# Fitting a nanobody to a Lactobacillales acetyltransferase

The surface this nanobody covers on its target, an acetyltransferase from Lactobacillales, is mostly loop, with a little helix and strand. It mixes exposed aromatic and aliphatic side chains with polar groups.

Target sequence: MTAIAGYKRLNSVDASDKEALDEAIRNLFGKVGKEPFVTPIFNCDSGANIGVGNNFLANYNVTILDMAKVTMGNDVLIGPNTMISTLNHPITPKGRHDHLGIAHP

Starting nanobody: EVQLVESGGGVVQPGGSLRLSCAASGFTISSYPMYWYRQAAGIERELIASIMPDGTINYVDSVKGRFTISRDNSENTMYLQMNSLRAEDTGLYYCTALSFTRRGPGPPDVFYYWGQGTLVTVSS

Residues are numbered sequentially along each chain, not by an antibody scheme. Every structure and outcome here is computed, and none has been confirmed by experiment. Each step mutates the baseline, the best design so far, and only improvements are carried forward.

## Step 1: p.Pro108Leu

Does p.Pro108Leu in CDR3 compromise recognition of the target?

Prediction: Yes, recognition is compromised. The binder's Pro108 rests against target Phe37 and Leu57, whereas leucine cannot be placed reliably. Both are hydrophobic, so proline's compact ring or its restraint on the loop may be what matters.

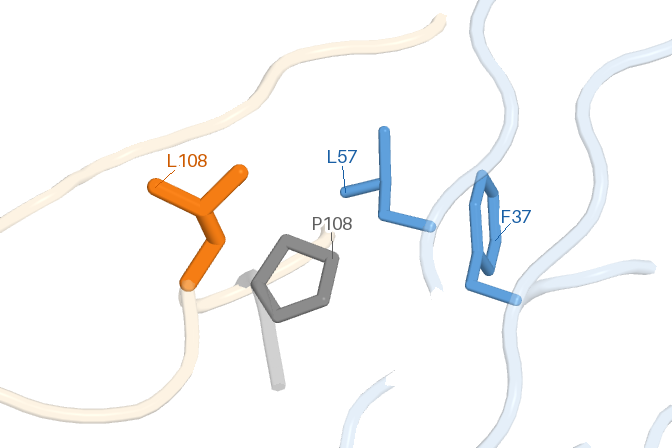
The p.Pro108Leu site, with the old side chain gray, the new one orange, and target Phe37 and Leu57 blue. These views use one predicted model apiece and draw its polar contacts as dashes; only those that persist from model to model count as bonds in the text.

## Step 2: p.Pro33Asn and p.Pro105Arg

Would a variant with p.Pro33Asn in CDR1 and p.Pro105Arg in CDR3 bind less well than the baseline?

Prediction: No, it is expected to bind far better, and both mutations are kept. The binder's Pro33 lies against target Tyr60, while Asn33 only grazes Tyr60 and Thr39. Binder position 105, previously without a steady partner, gains a salt bridge to target Asp75 and a backbone hydrogen bond to target Asn55. This step alone cannot divide the credit.

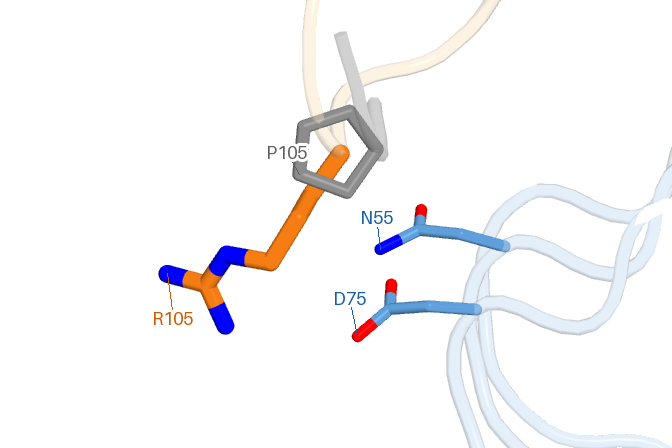
The p.Pro105Arg site with target Asn55 and Asp75.

## Step 3: p.Met52Gln

Does p.Met52Gln in CDR2 undermine what the baseline does well?

Prediction: No, it keeps pace, but is not adopted. Glutamine preserves methionine's contact with target Tyr60 and adds a hydrogen bond to the backbone of target Pro40. That bond may merely repay the cost of taking an amide out of water.

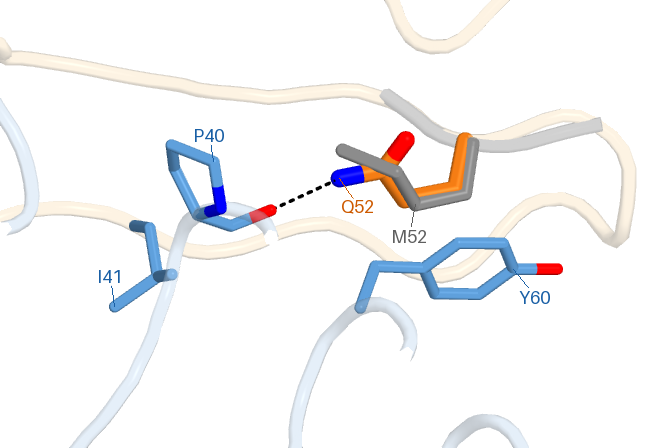
The p.Met52Gln site with target Pro40, Ile41 and Tyr60.

## Step 4: p.Asp54Asn

Does p.Asp54Asn in CDR2 compromise recognition?

Prediction: Yes, recognition suffers. The binder's Asp54 hydrogen-bonds to target Tyr60 and Asn81 and leans on the tyrosine. Asparagine retains only the bond to Tyr60. Since the two side chains are similar in size, the carboxylate's second accepting oxygen or its charge probably matters.

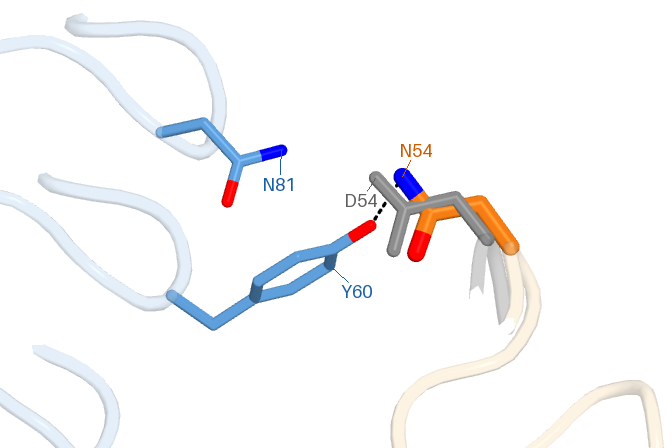
The p.Asp54Asn site with target Tyr60 and Asn81.

## Step 5: p.Arg102Tyr

Would the CDR3 variant p.Arg102Tyr bind less well than the baseline?

Prediction: No, modelled binding is about the same, so arginine stays. Tyrosine still touches target Leu77 but gives up the hydrogen bond to the backbone of target Asn55. The binder's Arg105 also loses its salt bridge to target Asp75, suggesting that neither link is essential.

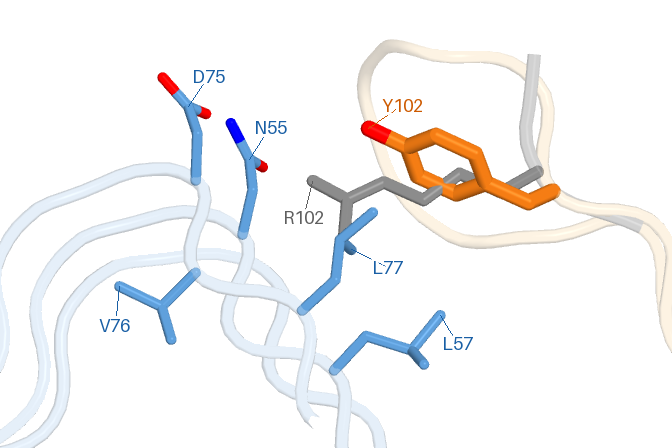
The p.Arg102Tyr site with target Asn55, Leu57, Asp75 and Leu77.

## Step 6: p.Asn33Trp

Does p.Asn33Trp in CDR1 undermine the baseline's fit?

Prediction: Yes, it undermines it. Where asparagine only brushes the surface, tryptophan presses against target Thr39, Asn59 and Tyr60. The added contacts do not explain the decline, though a bulky ring may fit this partly polar patch poorly.

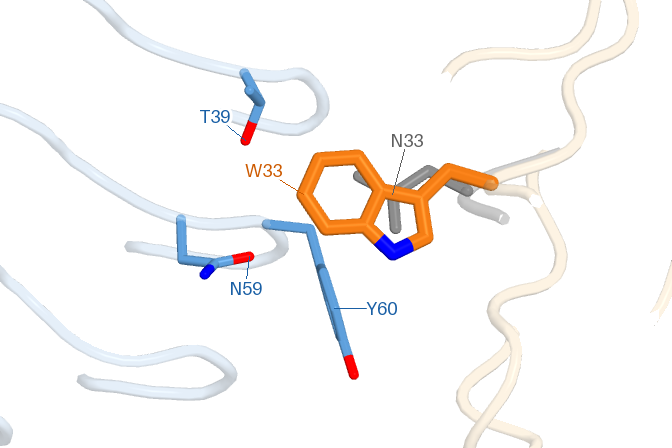
The p.Asn33Trp site with target Thr39, Asn59 and Tyr60.

## Step 7: p.Tyr112Phe

Does p.Tyr112Phe in CDR3 compromise recognition?

Prediction: No, recognition improves, and the mutation joins the baseline. Tyrosine lies against target Asp14, and phenylalanine reaches Ala15 as well. The binder's Trp114 also regains a hydrogen bond to Asp14 that disappears in step 2. Removing the hydroxyl may let the ring settle more comfortably against this loop.

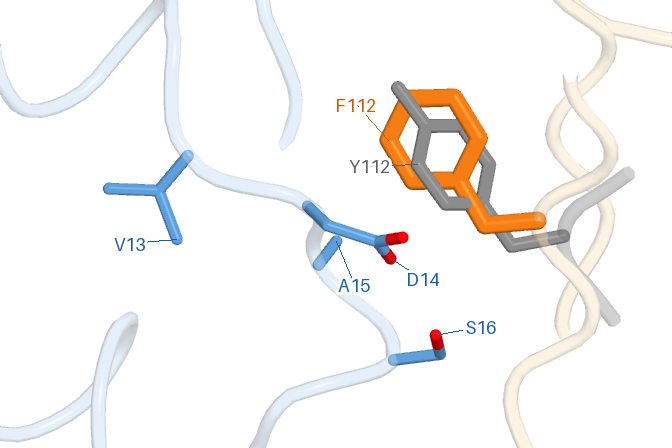
The p.Tyr112Phe site with target Val13, Asp14, Ala15 and Ser16.

## Step 8: p.Tyr35Thr

Would the CDR1 variant p.Tyr35Thr bind less well than the baseline?

Prediction: No, it is expected to bind about as well, leaving the baseline unchanged. Tyrosine touches target Pro40 and hydrogen-bonds to its backbone, while threonine has no lasting contact. Among other shifts, binder Asn33 settles against target Tyr60 and binder Met52 against target Asn81, perhaps offsetting the loss.

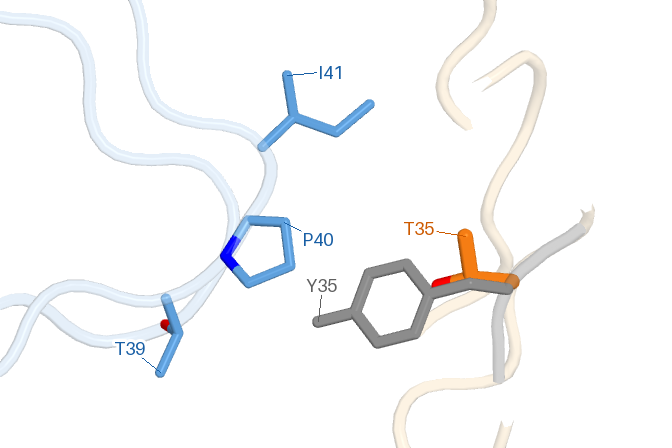
The p.Tyr35Thr site with target Thr39, Pro40 and Ile41.

## Step 9: p.Arg102Tyr

Does p.Arg102Tyr undermine a baseline that now carries Phe112?

Prediction: No, it keeps pace and is again set aside. Arginine's hydrogen bond to the backbone of target Asn55 gives way to ring contacts with target Leu57 and Leu77. The exchange of polar for hydrophobic contact appears roughly even.

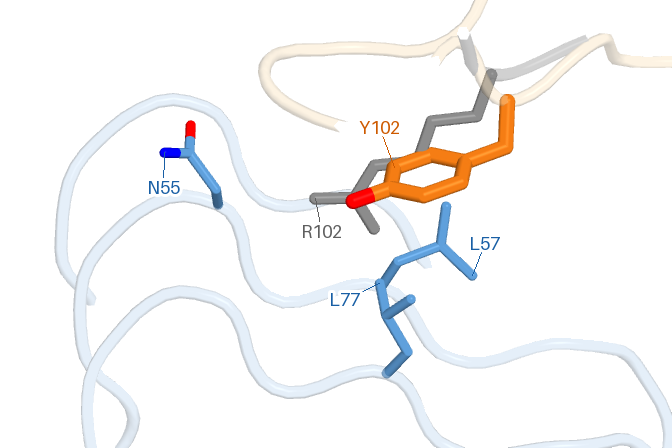
The p.Arg102Tyr site with target Asn55, Leu57 and Leu77.

## Step 10: p.Arg105Tyr

Does p.Arg105Tyr in CDR3 compromise recognition?

Prediction: No, recognition is essentially unaffected, and arginine remains. Tyrosine lies against target Asp75 and Arg96, giving up the salt bridge to Asp75 and the backbone hydrogen bond to target Asn55. A positive charge seems optional here.

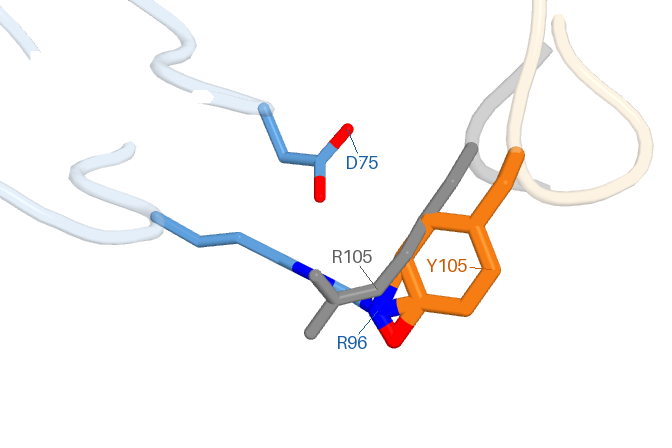
The p.Arg105Tyr site with target Asp75 and Arg96.

## Step 11: p.Asn33Phe and p.Asp54Met

Would a variant with p.Asn33Phe in CDR1 and p.Asp54Met in CDR2 bind less well than the baseline?

Prediction: Yes, computed binding is far worse. Phenylalanine replaces asparagine's light touch with packing against target Asn59 and Tyr60. Methionine loses aspartate's hydrogen bonds to target Tyr60 and Asn81 and scarcely reaches the tyrosine. Steps 4 and 6 suggest that both mutations could contribute, but their effects are not separated.

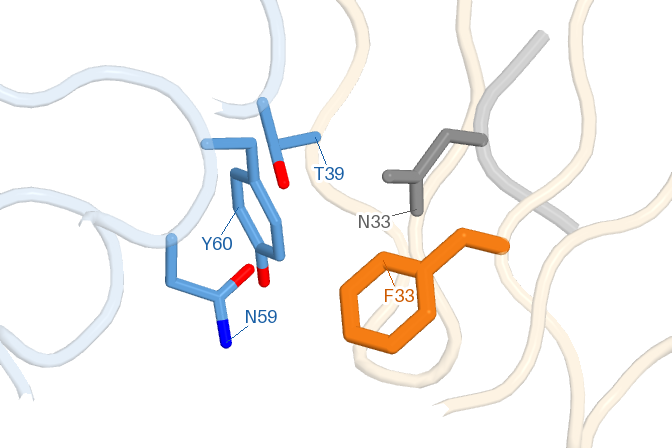
The p.Asn33Phe site with target Thr39, Asn59 and Tyr60.

## Step 12: p.Tyr35Trp

Does p.Tyr35Trp in CDR1 undermine what the baseline does well?

Prediction: Yes, severely. Tryptophan contacts target Thr39 and Pro40 but lacks tyrosine's hydrogen bond to the Pro40 backbone. Threonine loses that bond without penalty, so excess bulk is the likelier cause.

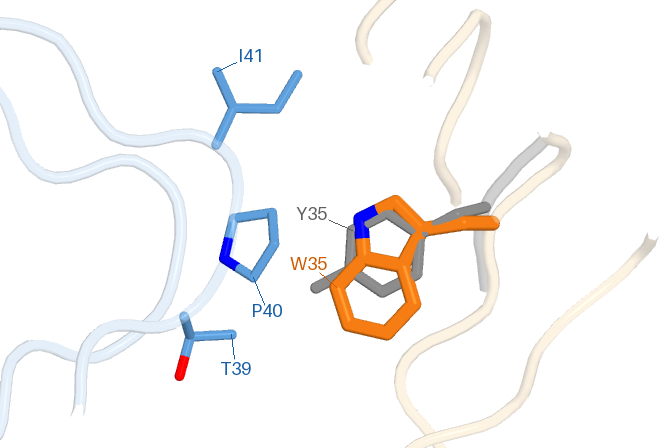
The p.Tyr35Trp site with target Thr39, Pro40 and Ile41.

## Step 13: p.Thr56Tyr and p.Arg102His

Do p.Thr56Tyr in CDR2 and p.Arg102His in CDR3 together compromise recognition?

Prediction: Yes, recognition is compromised. Tyrosine keeps threonine's contact with target Asn61, but hydrogen-bonds to it instead of target Asn81. Histidine trades arginine's bond to target Asn55 for contacts with Leu57 and Leu77, and binder Pro53 leaves target Tyr60. A disturbed CDR2 is a plausible cause, though neither mutation can be blamed alone.

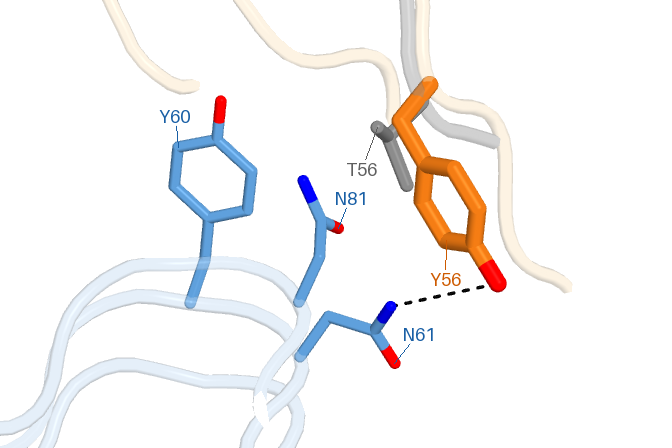
The p.Thr56Tyr site with target Tyr60, Asn61 and Asn81.

## Step 14: p.Arg105Ser

Would the CDR3 variant p.Arg105Ser bind less well than the baseline?

Prediction: No, predicted binding is similar, and the baseline stands. Serine keeps the backbone hydrogen bond to target Asn55 but loses all contact with target Asp75. The salt bridge is therefore an unlikely explanation for the large gain in step 2.

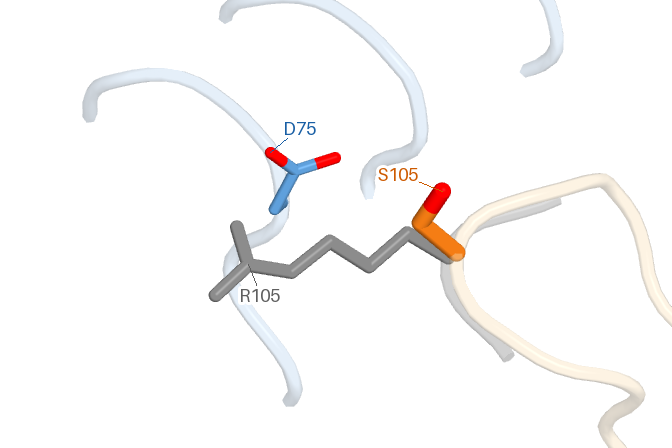
The p.Arg105Ser site with target Asp75.

## Step 15: p.Tyr35Ile

Does p.Tyr35Ile in CDR1 undermine the baseline's fit?

Prediction: No, it builds on it and is carried forward. Isoleucine stays against target Pro40, while binder Asn33 takes over tyrosine's hydrogen bonding to the Pro40 backbone and settles on target Tyr60. Binder Met52 reaches target Asn81, although binder Asp54 lets go of Tyr60. A medium hydrophobic side chain may make room for Asn33 while keeping the contact that threonine lacks.

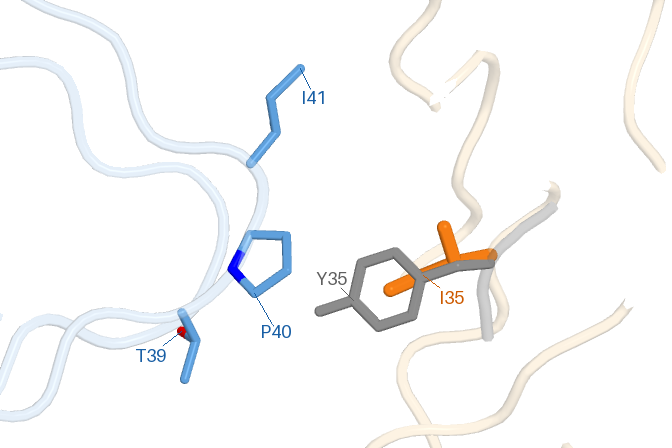
The p.Tyr35Ile site with target Thr39, Pro40 and Ile41.

## Step 16: p.Phe112His

Does p.Phe112His in CDR3 compromise recognition?

Prediction: No, recognition is much the same, so phenylalanine stays. Histidine preserves the contacts with target Asp14 and Ala15 and adds a hydrogen bond to the Ala15 backbone. Both rings are shorter than tyrosine's side chain, which may count for more than the extra bond.

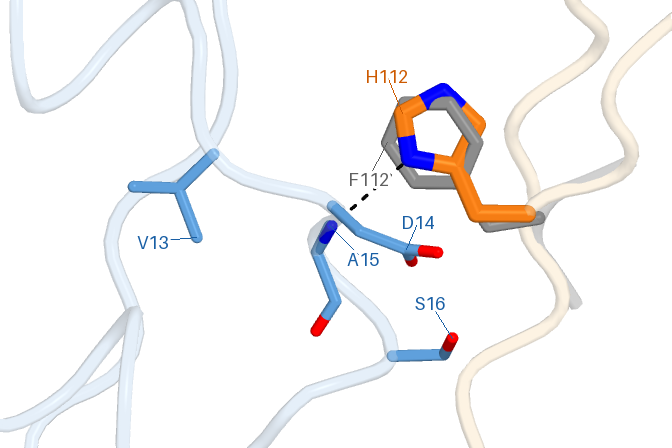
The p.Phe112His site with target Val13, Asp14, Ala15 and Ser16.

## Step 17: p.Asn33Pro

Would the CDR1 reversion p.Asn33Pro bind less well than the baseline?

Prediction: Yes, it is expected to bind far less well. Asparagine bonds to the backbone of target Pro40 and touches target Tyr60, but with proline no dependable arrangement emerges. Proline cannot donate a hydrogen bond and may also distort the loop. This isolates the value of the binder's Asn33, at least in the present baseline.

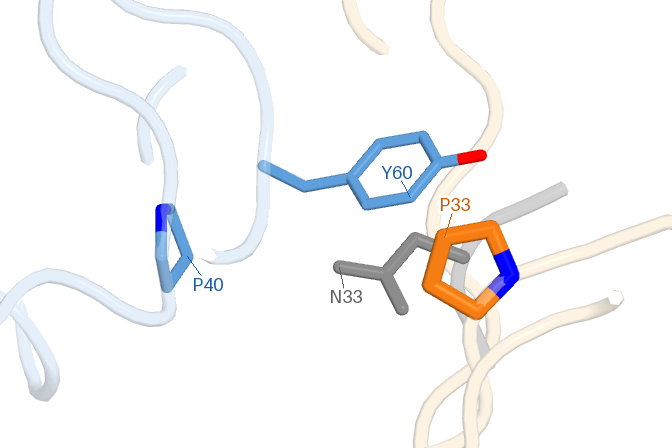
The p.Asn33Pro site with target Pro40 and Tyr60.

## Step 18: p.Ile35Tyr and p.Met52Gln

Do p.Ile35Tyr in CDR1 and p.Met52Gln in CDR2 undermine what the baseline does well?

Prediction: Yes, the pair undermines it. Tyrosine reclaims the backbone of target Pro40, and binder Asn33 loses both that bond and its packing against target Tyr60. Glutamine keeps methionine's contact with Tyr60 but not those with target Asn61 and Asn81. Steps 3 and 15 point to the returning tyrosine as the main cause.

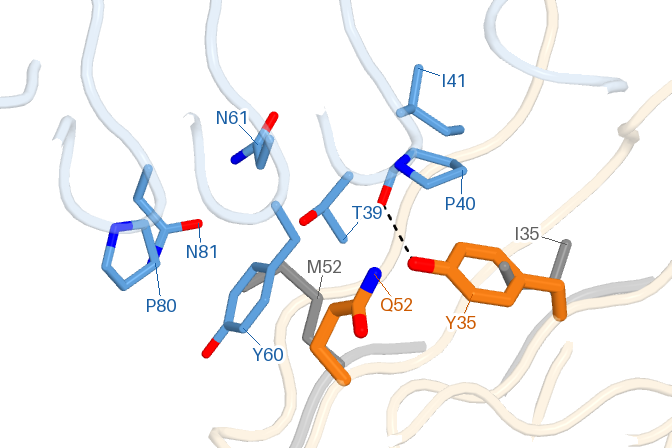
The p.Ile35Tyr and p.Met52Gln sites with target Pro40, Tyr60, Asn61 and Asn81.

## Step 19: p.Asn58Asp

Does p.Asn58Asp in CDR2 compromise recognition?

Prediction: Yes, recognition is badly compromised. The binder's Asn58 rests on target Ile41, whereas the aspartate variant has no trustworthy placement. A charge beside a hydrophobic side chain may be costly, but there are no new contacts to check that against.

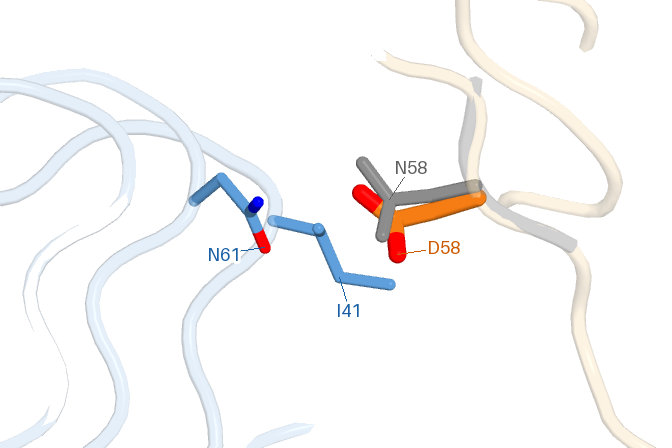
The p.Asn58Asp variant laid onto the baseline's pose, with target Ile41 and Asn61.

## The design with p.Pro33Asn, p.Tyr35Ile, p.Pro105Arg and p.Tyr112Phe

The best design overall is the baseline from step 15. Its interface is modelled with confidence, and it is predicted to bind far better than the starting nanobody.

Final sequence: EVQLVESGGGVVQPGGSLRLSCAASGFTISSYNMIWYRQAAGIERELIASIMPDGTINYVDSVKGRFTISRDNSENTMYLQMNSLRAEDTGLYYCTALSFTRRGRGPPDVFFYWGQGTLVTVSS

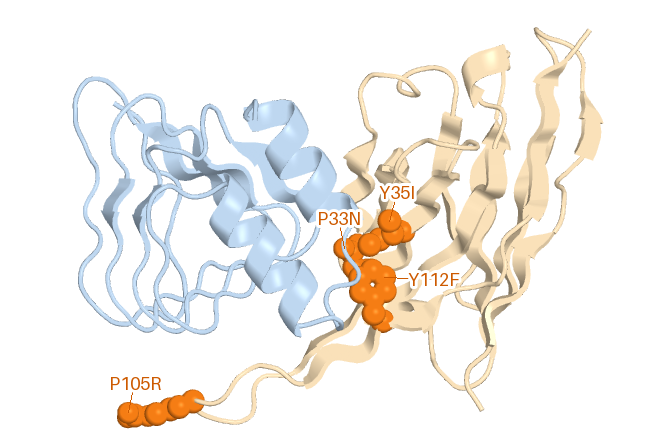
The whole final complex, with the target pale blue, the binder pale orange and side chains that differ from the start as orange spheres.

## What this target wants from a binder

Around target Pro40 and Tyr60, the predictions favor modestly sized binder residues: asparagine at 33 to bond with the target backbone, and isoleucine at 35 to pack beside it. In CDR2, they favor aspartate at 54 facing target Asn81 and neutral asparagine at 58 against target Ile41. In CDR3, they favor proline at 108 on target Phe37, and phenylalanine or histidine at 112 against target Asp14 and Ala15.

The binder's Leu98, Phe100 and Val110 add hydrophobic contact, and its framework residues Tyr37, Glu44, Arg45, Leu47 and Trp114 engage the target stretch from Arg9 to Asp14, though no step tests alternatives there. Binder position 52 tolerates glutamine, 102 tyrosine, and 105 tyrosine or serine.

The predictions argue against tryptophan at binder positions 33 or 35, proline at 33, asparagine at 54, aspartate at 58 and leucine at 108. On this surface, an extra contact or hydrogen bond does not by itself predict a better binder.